The target is a DUF1249 domain-containing protein from a Gammaproteobacteria bacterium.

Target sequence: MQSNYQFKLLNFNHLMQLYETNYCMIIRLLREKSMNKKPTSIKFSNHTLHYEPVSESKYTSIFKLYYKYWNDSSCNGEYHIKPHLIFTLYKDAKILDVQSLSQHQKFEDSINNKIKINLSIFKWLKSIISKPYIFQ

Starting nanobody, numbered sequentially along the chain: QVQLQESGGGLVQAGGSLRLSCAASGSSPRPFLMGWYRQAPGKQRELLASILGKRNTTYADSVKDRFTISRDNAKNTVYLQINSLKPEDTAVYYCNSLVRSRGGGFSSYWGQGTQVTVSS

The two are predicted to dock like this:
């Protein structure tokens, strides 16, 4: 007889593993640049990823990662950023969490939704660090 | 080593509310994630809610509308506000803490539990 307890515990373990893996990915990507507390550009052959620090404390770093795009679909054209994410690095726990800024409904804090978001970020970071890049 | 003490349980009528508290103490590495679980007689322990840092909350779908986890900024204390209680919420409620273990991964610490009994 398999219970819902085993399923729920597996999902929580999965989320914790994503937090740990995303931490490792972000440390490899930033090569400790997050400790400089300055906006930084990460240059690839045909695009630039922007690092923007938001806040820093003893145990926590909060920052954004995004691309800038020129949007011709508006009447005047303008820069848009994508994705709309905020990253929280828990330095003592060695984990990284991510939240979408485009979602305004905070009651969607379900474990399944968090797994979906953090899994998408894992795939994105893996794709990013598989390519050569330099810091500006 | 982290030590956890739950409080705030008791007997309450259906539709009522309780606020559970979990105080953490000890000299081991700081807990980074605190959580609440419950276990009814003959059932396995289930996750209800967790809080990472100050405000990063996670809820089981079954309770997200009725339960709220929060953390005291000045203390190593987490709370679980449980509203609109039903007889099926009757269980022992356990506090859990995760810390980073020395060999990698996480170490889990549990309190002794606090009984919540909901009468109809």

All structures and binding outcomes described here are computational predictions, not experimental measurements.

## Design 1: L52S and L98F

The first design combined L52S in CDR2 with L98F in CDR3, and scored far below the starting nanobody, which served as the reference. Leu52 had rested against the target's Tyr19, Tyr90 and Ile95, and Leu98 against its Phe12. The mutant could not be placed reliably on the target. Serine may be too small and polar for that hydrophobic patch, or phenylalanine too bulky at 98.

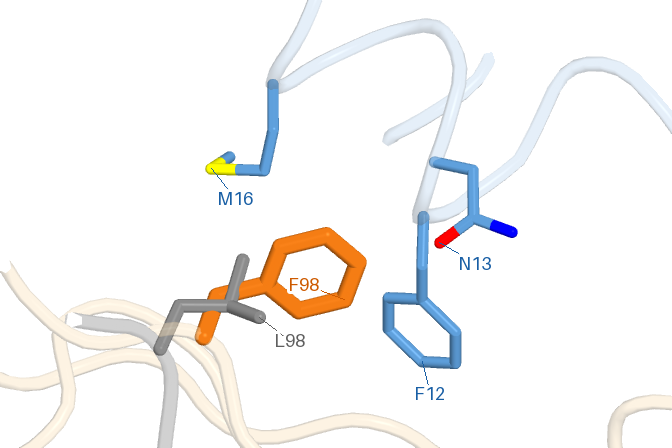
L98F near the target's Phe12, Asn13 and Met16, with the old side chain gray, the new one orange and target residues blue. Here and below, any dashes link polar atoms that lie close in one sampled model; the text goes by what most predictions agree on, which may be fewer bonds.

## Design 2: T58E

With T58E in CDR2, predicted affinity was much lower. Thr58 had nestled against the target's Ile111 and Lys114, hydrogen bonding to the lysine. Glutamate might seem a natural partner for lysine, but no dependable binding mode emerged, perhaps because a long, charged side chain did not fit the site.

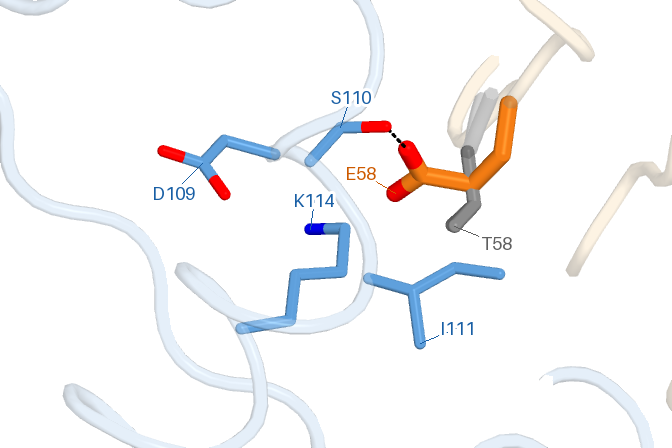
T58E with the target's Asp109, Ser110, Ile111 and Lys114.

## Design 3: L52A and N56G

The CDR2 pair L52A and N56G was strongly disfavored by the calculation. Alanine removed most of the side chain that had met the target's Tyr19, Tyr90 and Ile95, while glycine removed the amide that had hydrogen bonded to its Asp97 and Lys114. Either loss could explain why the modelled complex became uncertain.

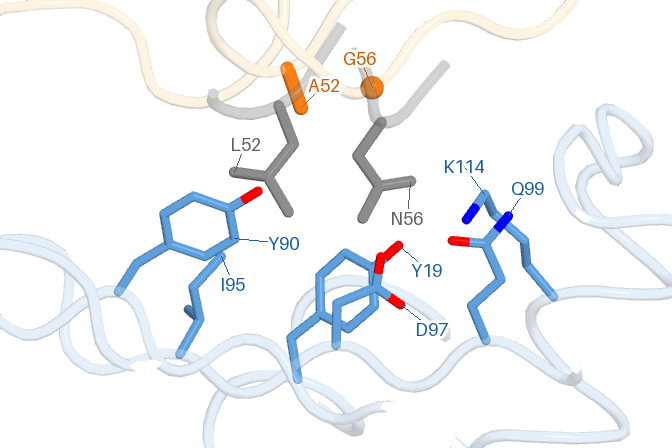
N56G and L52A with the target's Tyr19, Tyr90, Ile95, Asp97 and Lys114.

## Design 4: T58Q

T58Q was expected to be a much weaker binder. Like glutamate, glutamine gave no convincing complex in place of threonine's contacts with the target's Ile111 and Lys114. Since glutamine is neutral, the problem was probably length or shape rather than charge alone.

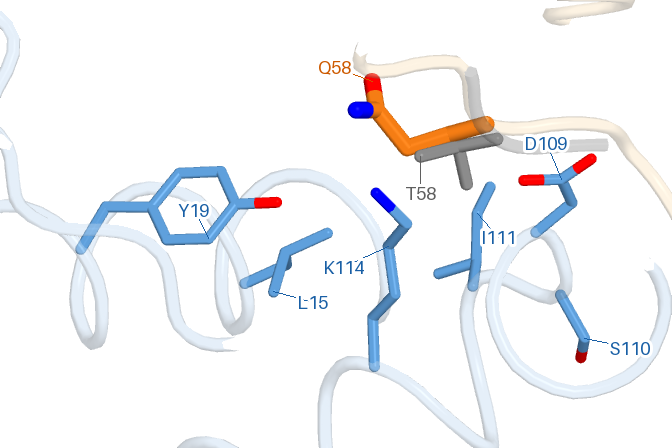
T58Q with target residues including Tyr19, Ile111 and Lys114.

## Design 5: T58S and Y59F

Together, T58S and Y59F scored below the reference. Ser58 kept the hydrogen bond to the target's Lys114 but, lacking threonine's methyl group, lost contact with Ile111, which the nanobody's Leu47 now touched. Phe59 preserved tyrosine's backbone hydrogen bonds to the target's Asp109 and Ile111. The contacts point toward the missing methyl, though the tyrosine hydroxyl was removed too.

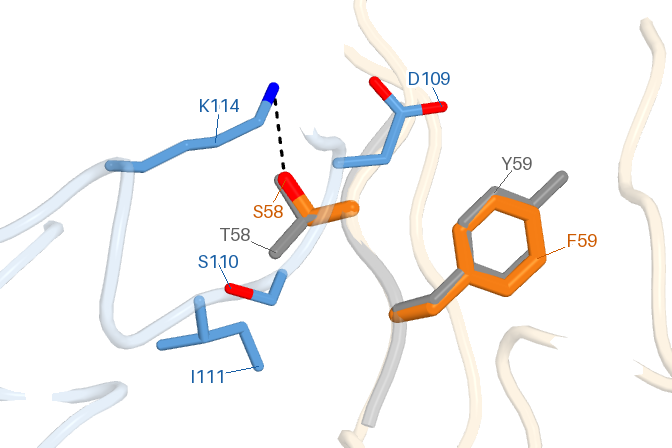
T58S and Y59F with the target's Asp109, Ser110, Ile111 and Lys114.

## Design 6: Y59L and G105M

With Y59L and the CDR3 mutation G105M, predicted affinity was far lower. The nanobody's Tyr59 had lain against the target's Asp109, and Gly105 had only grazed its Glu20. The model offered no trustworthy arrangement for the mutant. Losing the aromatic ring may have unsettled CDR2, or methionine may have crowded CDR3.

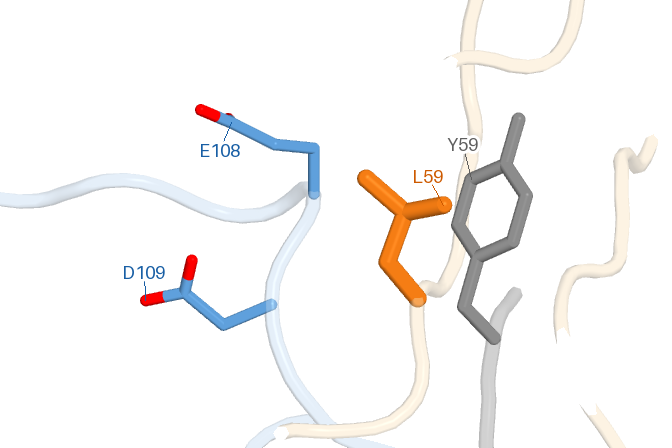
Y59L beside the target's Glu108 and Asp109.

## Design 7: T57S

T57S, in CDR2, left predicted affinity about unchanged. Ser57 kept the backbone hydrogen bond to the target's Lys114, touched Glu108, and bonded to Asp109 backbone to backbone in place of threonine's hydrogen bond. Elsewhere, the nanobody's Asp61 gained a hydrogen bond to the target's Ser110, while its Tyr59 stopped packing against Asp109. These exchanges apparently balanced, and the reference kept Thr57.

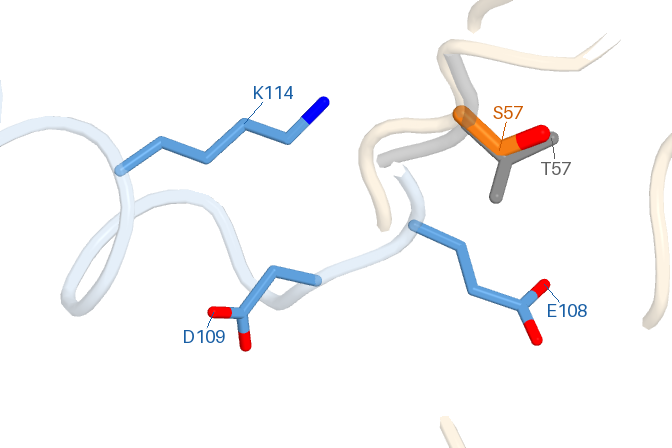
T57S with the target's Glu108, Asp109 and Lys114.

## Design 8: R30H

The CDR1 mutation R30H scored about level with the reference and was not kept. Arg30 had leaned on the target's Tyr59, whereas the shorter histidine found no lasting partner. The nanobody's Arg100 meanwhile settled against the target's Glu20. The Arg30 contact therefore seemed dispensable here.

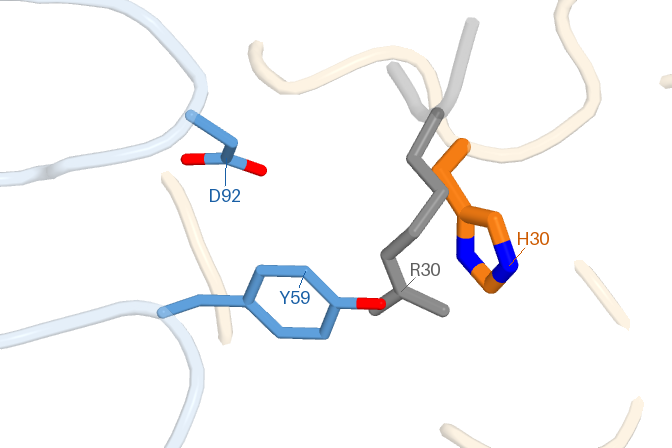
R30H near the target's Tyr59 and Asp92.

## Design 9: R30Q and F32I

R30Q with F32I, both in CDR1, was disfavored by the calculation. Gln30 only brushed the target's Tyr59 and Asp92. Phe32 had spanned the target's Met16, Ala93 and Ile95, but isoleucine reached just Ala93. The nanobody's Tyr59 also lost its backbone bond to the target's Ile111, so the cost may have arisen partly outside CDR1.

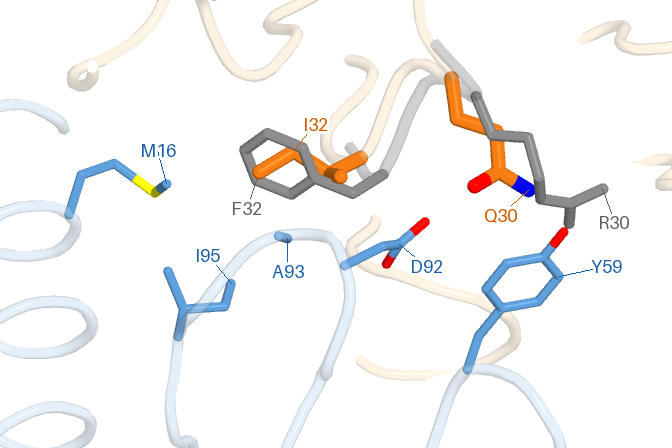
F32I and R30Q with the target's Met16, Tyr59, Asp92, Ala93 and Ile95.

## Design 10: F32H and Y59H

A design carrying F32H and Y59H was expected to be a weaker binder. The more polar His32 held none of phenylalanine's hydrophobic contacts. His59 kept the backbone bond to the target's Asp109 but not to Ile111, and the nanobody's Thr57 lost its hydrogen bond to Asp109. Both loops gave up contacts, so neither mutation can be singled out.

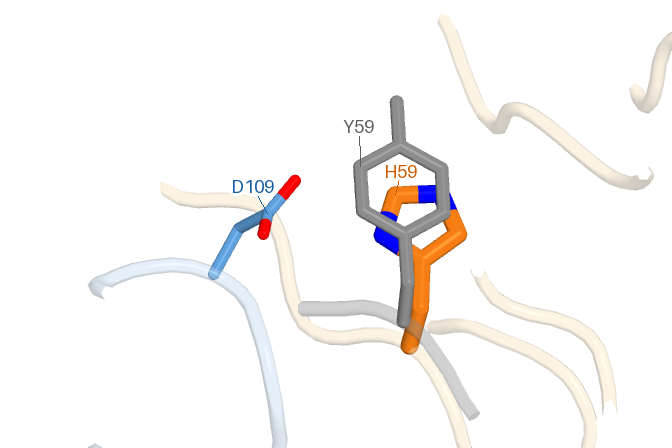
Y59H beside the target's Asp109.

## Design 11: L52I

L52I scored above the reference and replaced it. Where leucine had touched the target's Tyr19, Tyr90 and Ile95, isoleucine packed only against Tyr90, and the framework's Asp61 gained a hydrogen bond to the target's Ser110. These contacts do not readily explain the gain. Isoleucine keeps leucine's hydrophobic bulk but branches nearer the backbone, which may have suited the shape of CDR2.

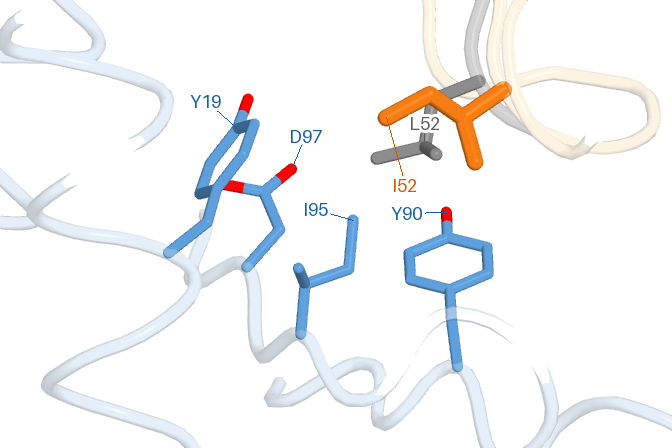
L52I with the target's Tyr19, Tyr90, Ile95 and Asp97.

## Design 12: F32V and L98A

Adding F32V and L98A to the new reference made little difference to predicted affinity, and the pair was not carried forward. Val32 retained only Ala93 among phenylalanine's target partners. Leu98, by then just skimming the target's Met16, became an alanine with no stable contact. The nanobody's Asn56 lost a hydrogen bond to the target's Tyr90 but packed against Asp97. Neither large side chain appeared essential.

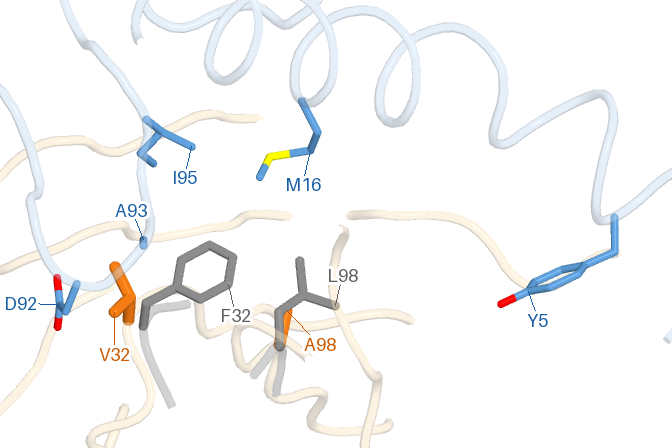
F32V and L98A with target residues including Met16, Ala93 and Ile95.

## Design 13: T58A

T58A was heavily disfavored by the calculation. Alanine still touched the target's Lys114 but lost both the hydrogen bond to it and the packing against Ile111. The nanobody's Asp61 also lost a hydrogen bond to the target's Asn112. Taken with the glutamate, glutamine and serine designs, this suggests that the site favors threonine's compact combination of hydroxyl and methyl.

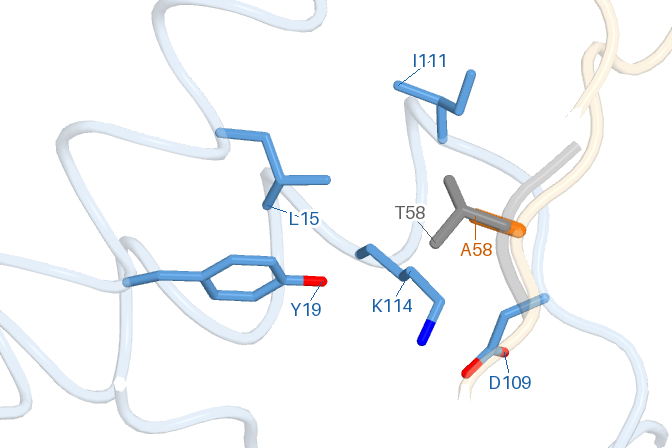
T58A with target residues including Tyr19, Ile111 and Lys114.

## Design 14: S97P

S97P, at the base of CDR3, scored far below the reference. Neither serine nor proline made a persistent target contact, yet the nanobody shifted on the target. Its Phe32 left the target's Met16, and its Asn56 and Asp61 lost hydrogen bonds to Tyr90 and Ser110. New contacts, including a salt bridge from its Lys64 to the target's Asp109, did not compensate. Proline restricts the backbone and lacks an amide hydrogen, so it may have distorted the strand supporting the loop.

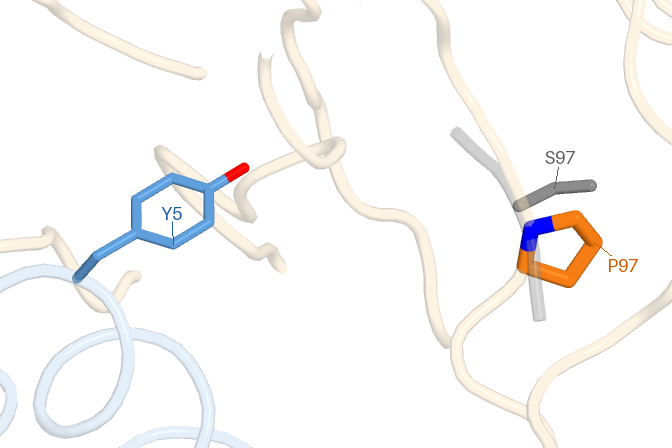
S97P with the target's Tyr5.

## Design 15: F32V and L33G

With F32V and L33G in CDR1, predicted affinity was higher, and this design became the reference. Val32 again touched only the target's Ala93, and Gly33 gave up leucine's contact with Met16. The nanobody's Ile52 now reached Met16, while its Lys64 and Arg100 packed against the target's Ser110 and Glu20. Trimming CDR1 may have let the other loops sit closer, although neither mutation was tested alone.

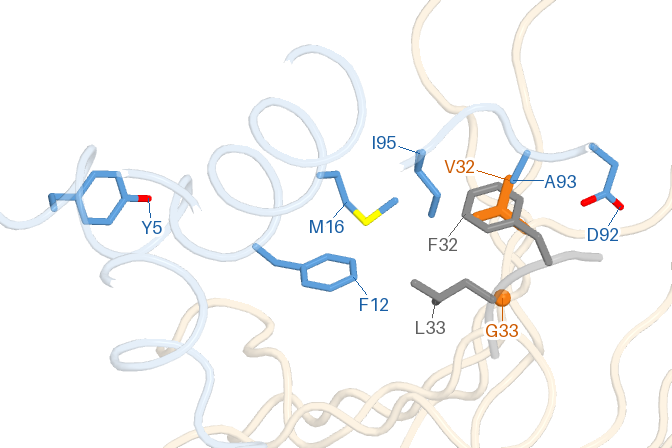
F32V and L33G with target residues including Phe12, Met16, Ala93 and Ile95.

## Design 16: F106L

The CDR3 mutation F106L was expected to give a far weaker binder. Phe106 had covered the target's Met16, Glu20 and Ile95, whereas leucine merely grazed Met16 and Glu20. Hydrophobicity alone seemed insufficient, and the ring's breadth was probably needed to span this surface.

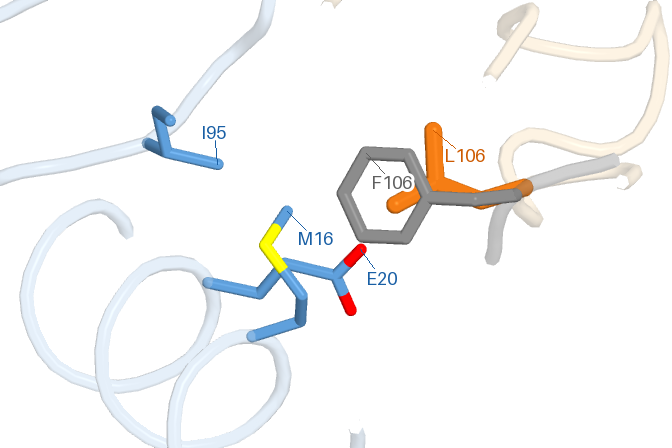
F106L with the target's Met16, Glu20 and Ile95.

## Design 17: G53I

G53I in CDR2 scored below the reference by a large margin. Glycine had sat lightly against the target's Tyr90, and isoleucine made only glancing contact with Asp92 and Ala93. The nanobody's Ile52 lost Tyr90, and its Arg30 lost both the target's Tyr59 and a salt bridge to Asp92. Despite some new packing by its Val32 and Leu47, the added bulk apparently displaced useful neighbors.

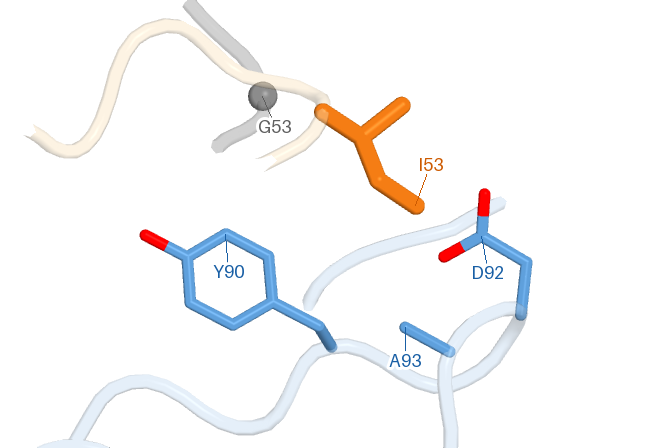
G53I with the target's Tyr90, Asp92 and Ala93.

## What the predictions favor

The best design was design 15, carrying F32V, L33G and L52I. It scored far above the starting nanobody, with moderate confidence in its modelled interface.

Final sequence: QVQLQESGGGLVQAGGSLRLSCAASGSSPRPVGMGWYRQAPGKQRELLASIIGKRNTTYADSVKDRFTISRDNAKNTVYLQINSLKPEDTAVYYCNSLVRSRGGGFSSYWGQGTQVTVSS

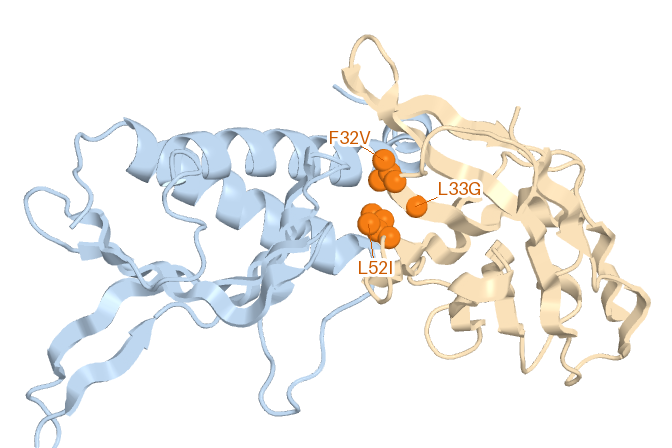
The final complex, with the target pale blue, the nanobody pale orange and side chains that differ from the start as orange spheres.

The predictions favor well-fitted hydrophobic side chains over the target's Met16, Tyr19, Tyr90 and Ile95. In the final model, the nanobody's Ile52 reached across this patch and its aromatic Phe106 covered Met16 and Ile95. Small residues at 32 and 33 were favored as a pair.

CDR2 supplied much of the polar recognition. Thr58 had the clearest requirement, a compact side chain that both packs against the target's Ile111 and hydrogen bonds to Lys114. Asn56 bonded to the target's Tyr90, Asp97 and Lys114, and the nanobody's Tyr59 paired its backbone with Asp109 and Ile111, though neither was mutated alone. Around them, the nanobody's Arg30, Lys64 and Arg100 formed salt bridges with the target's Asp92, Asp109 and Glu20, and positions 30 and 57 tolerated some change.

The calculations argue against lengthening or trimming Thr58, replacing the ring at 106 with leucine, adding bulk at Gly53 or putting proline at 97. Small residues at 52 were also disfavored, though only ever tried alongside another mutation.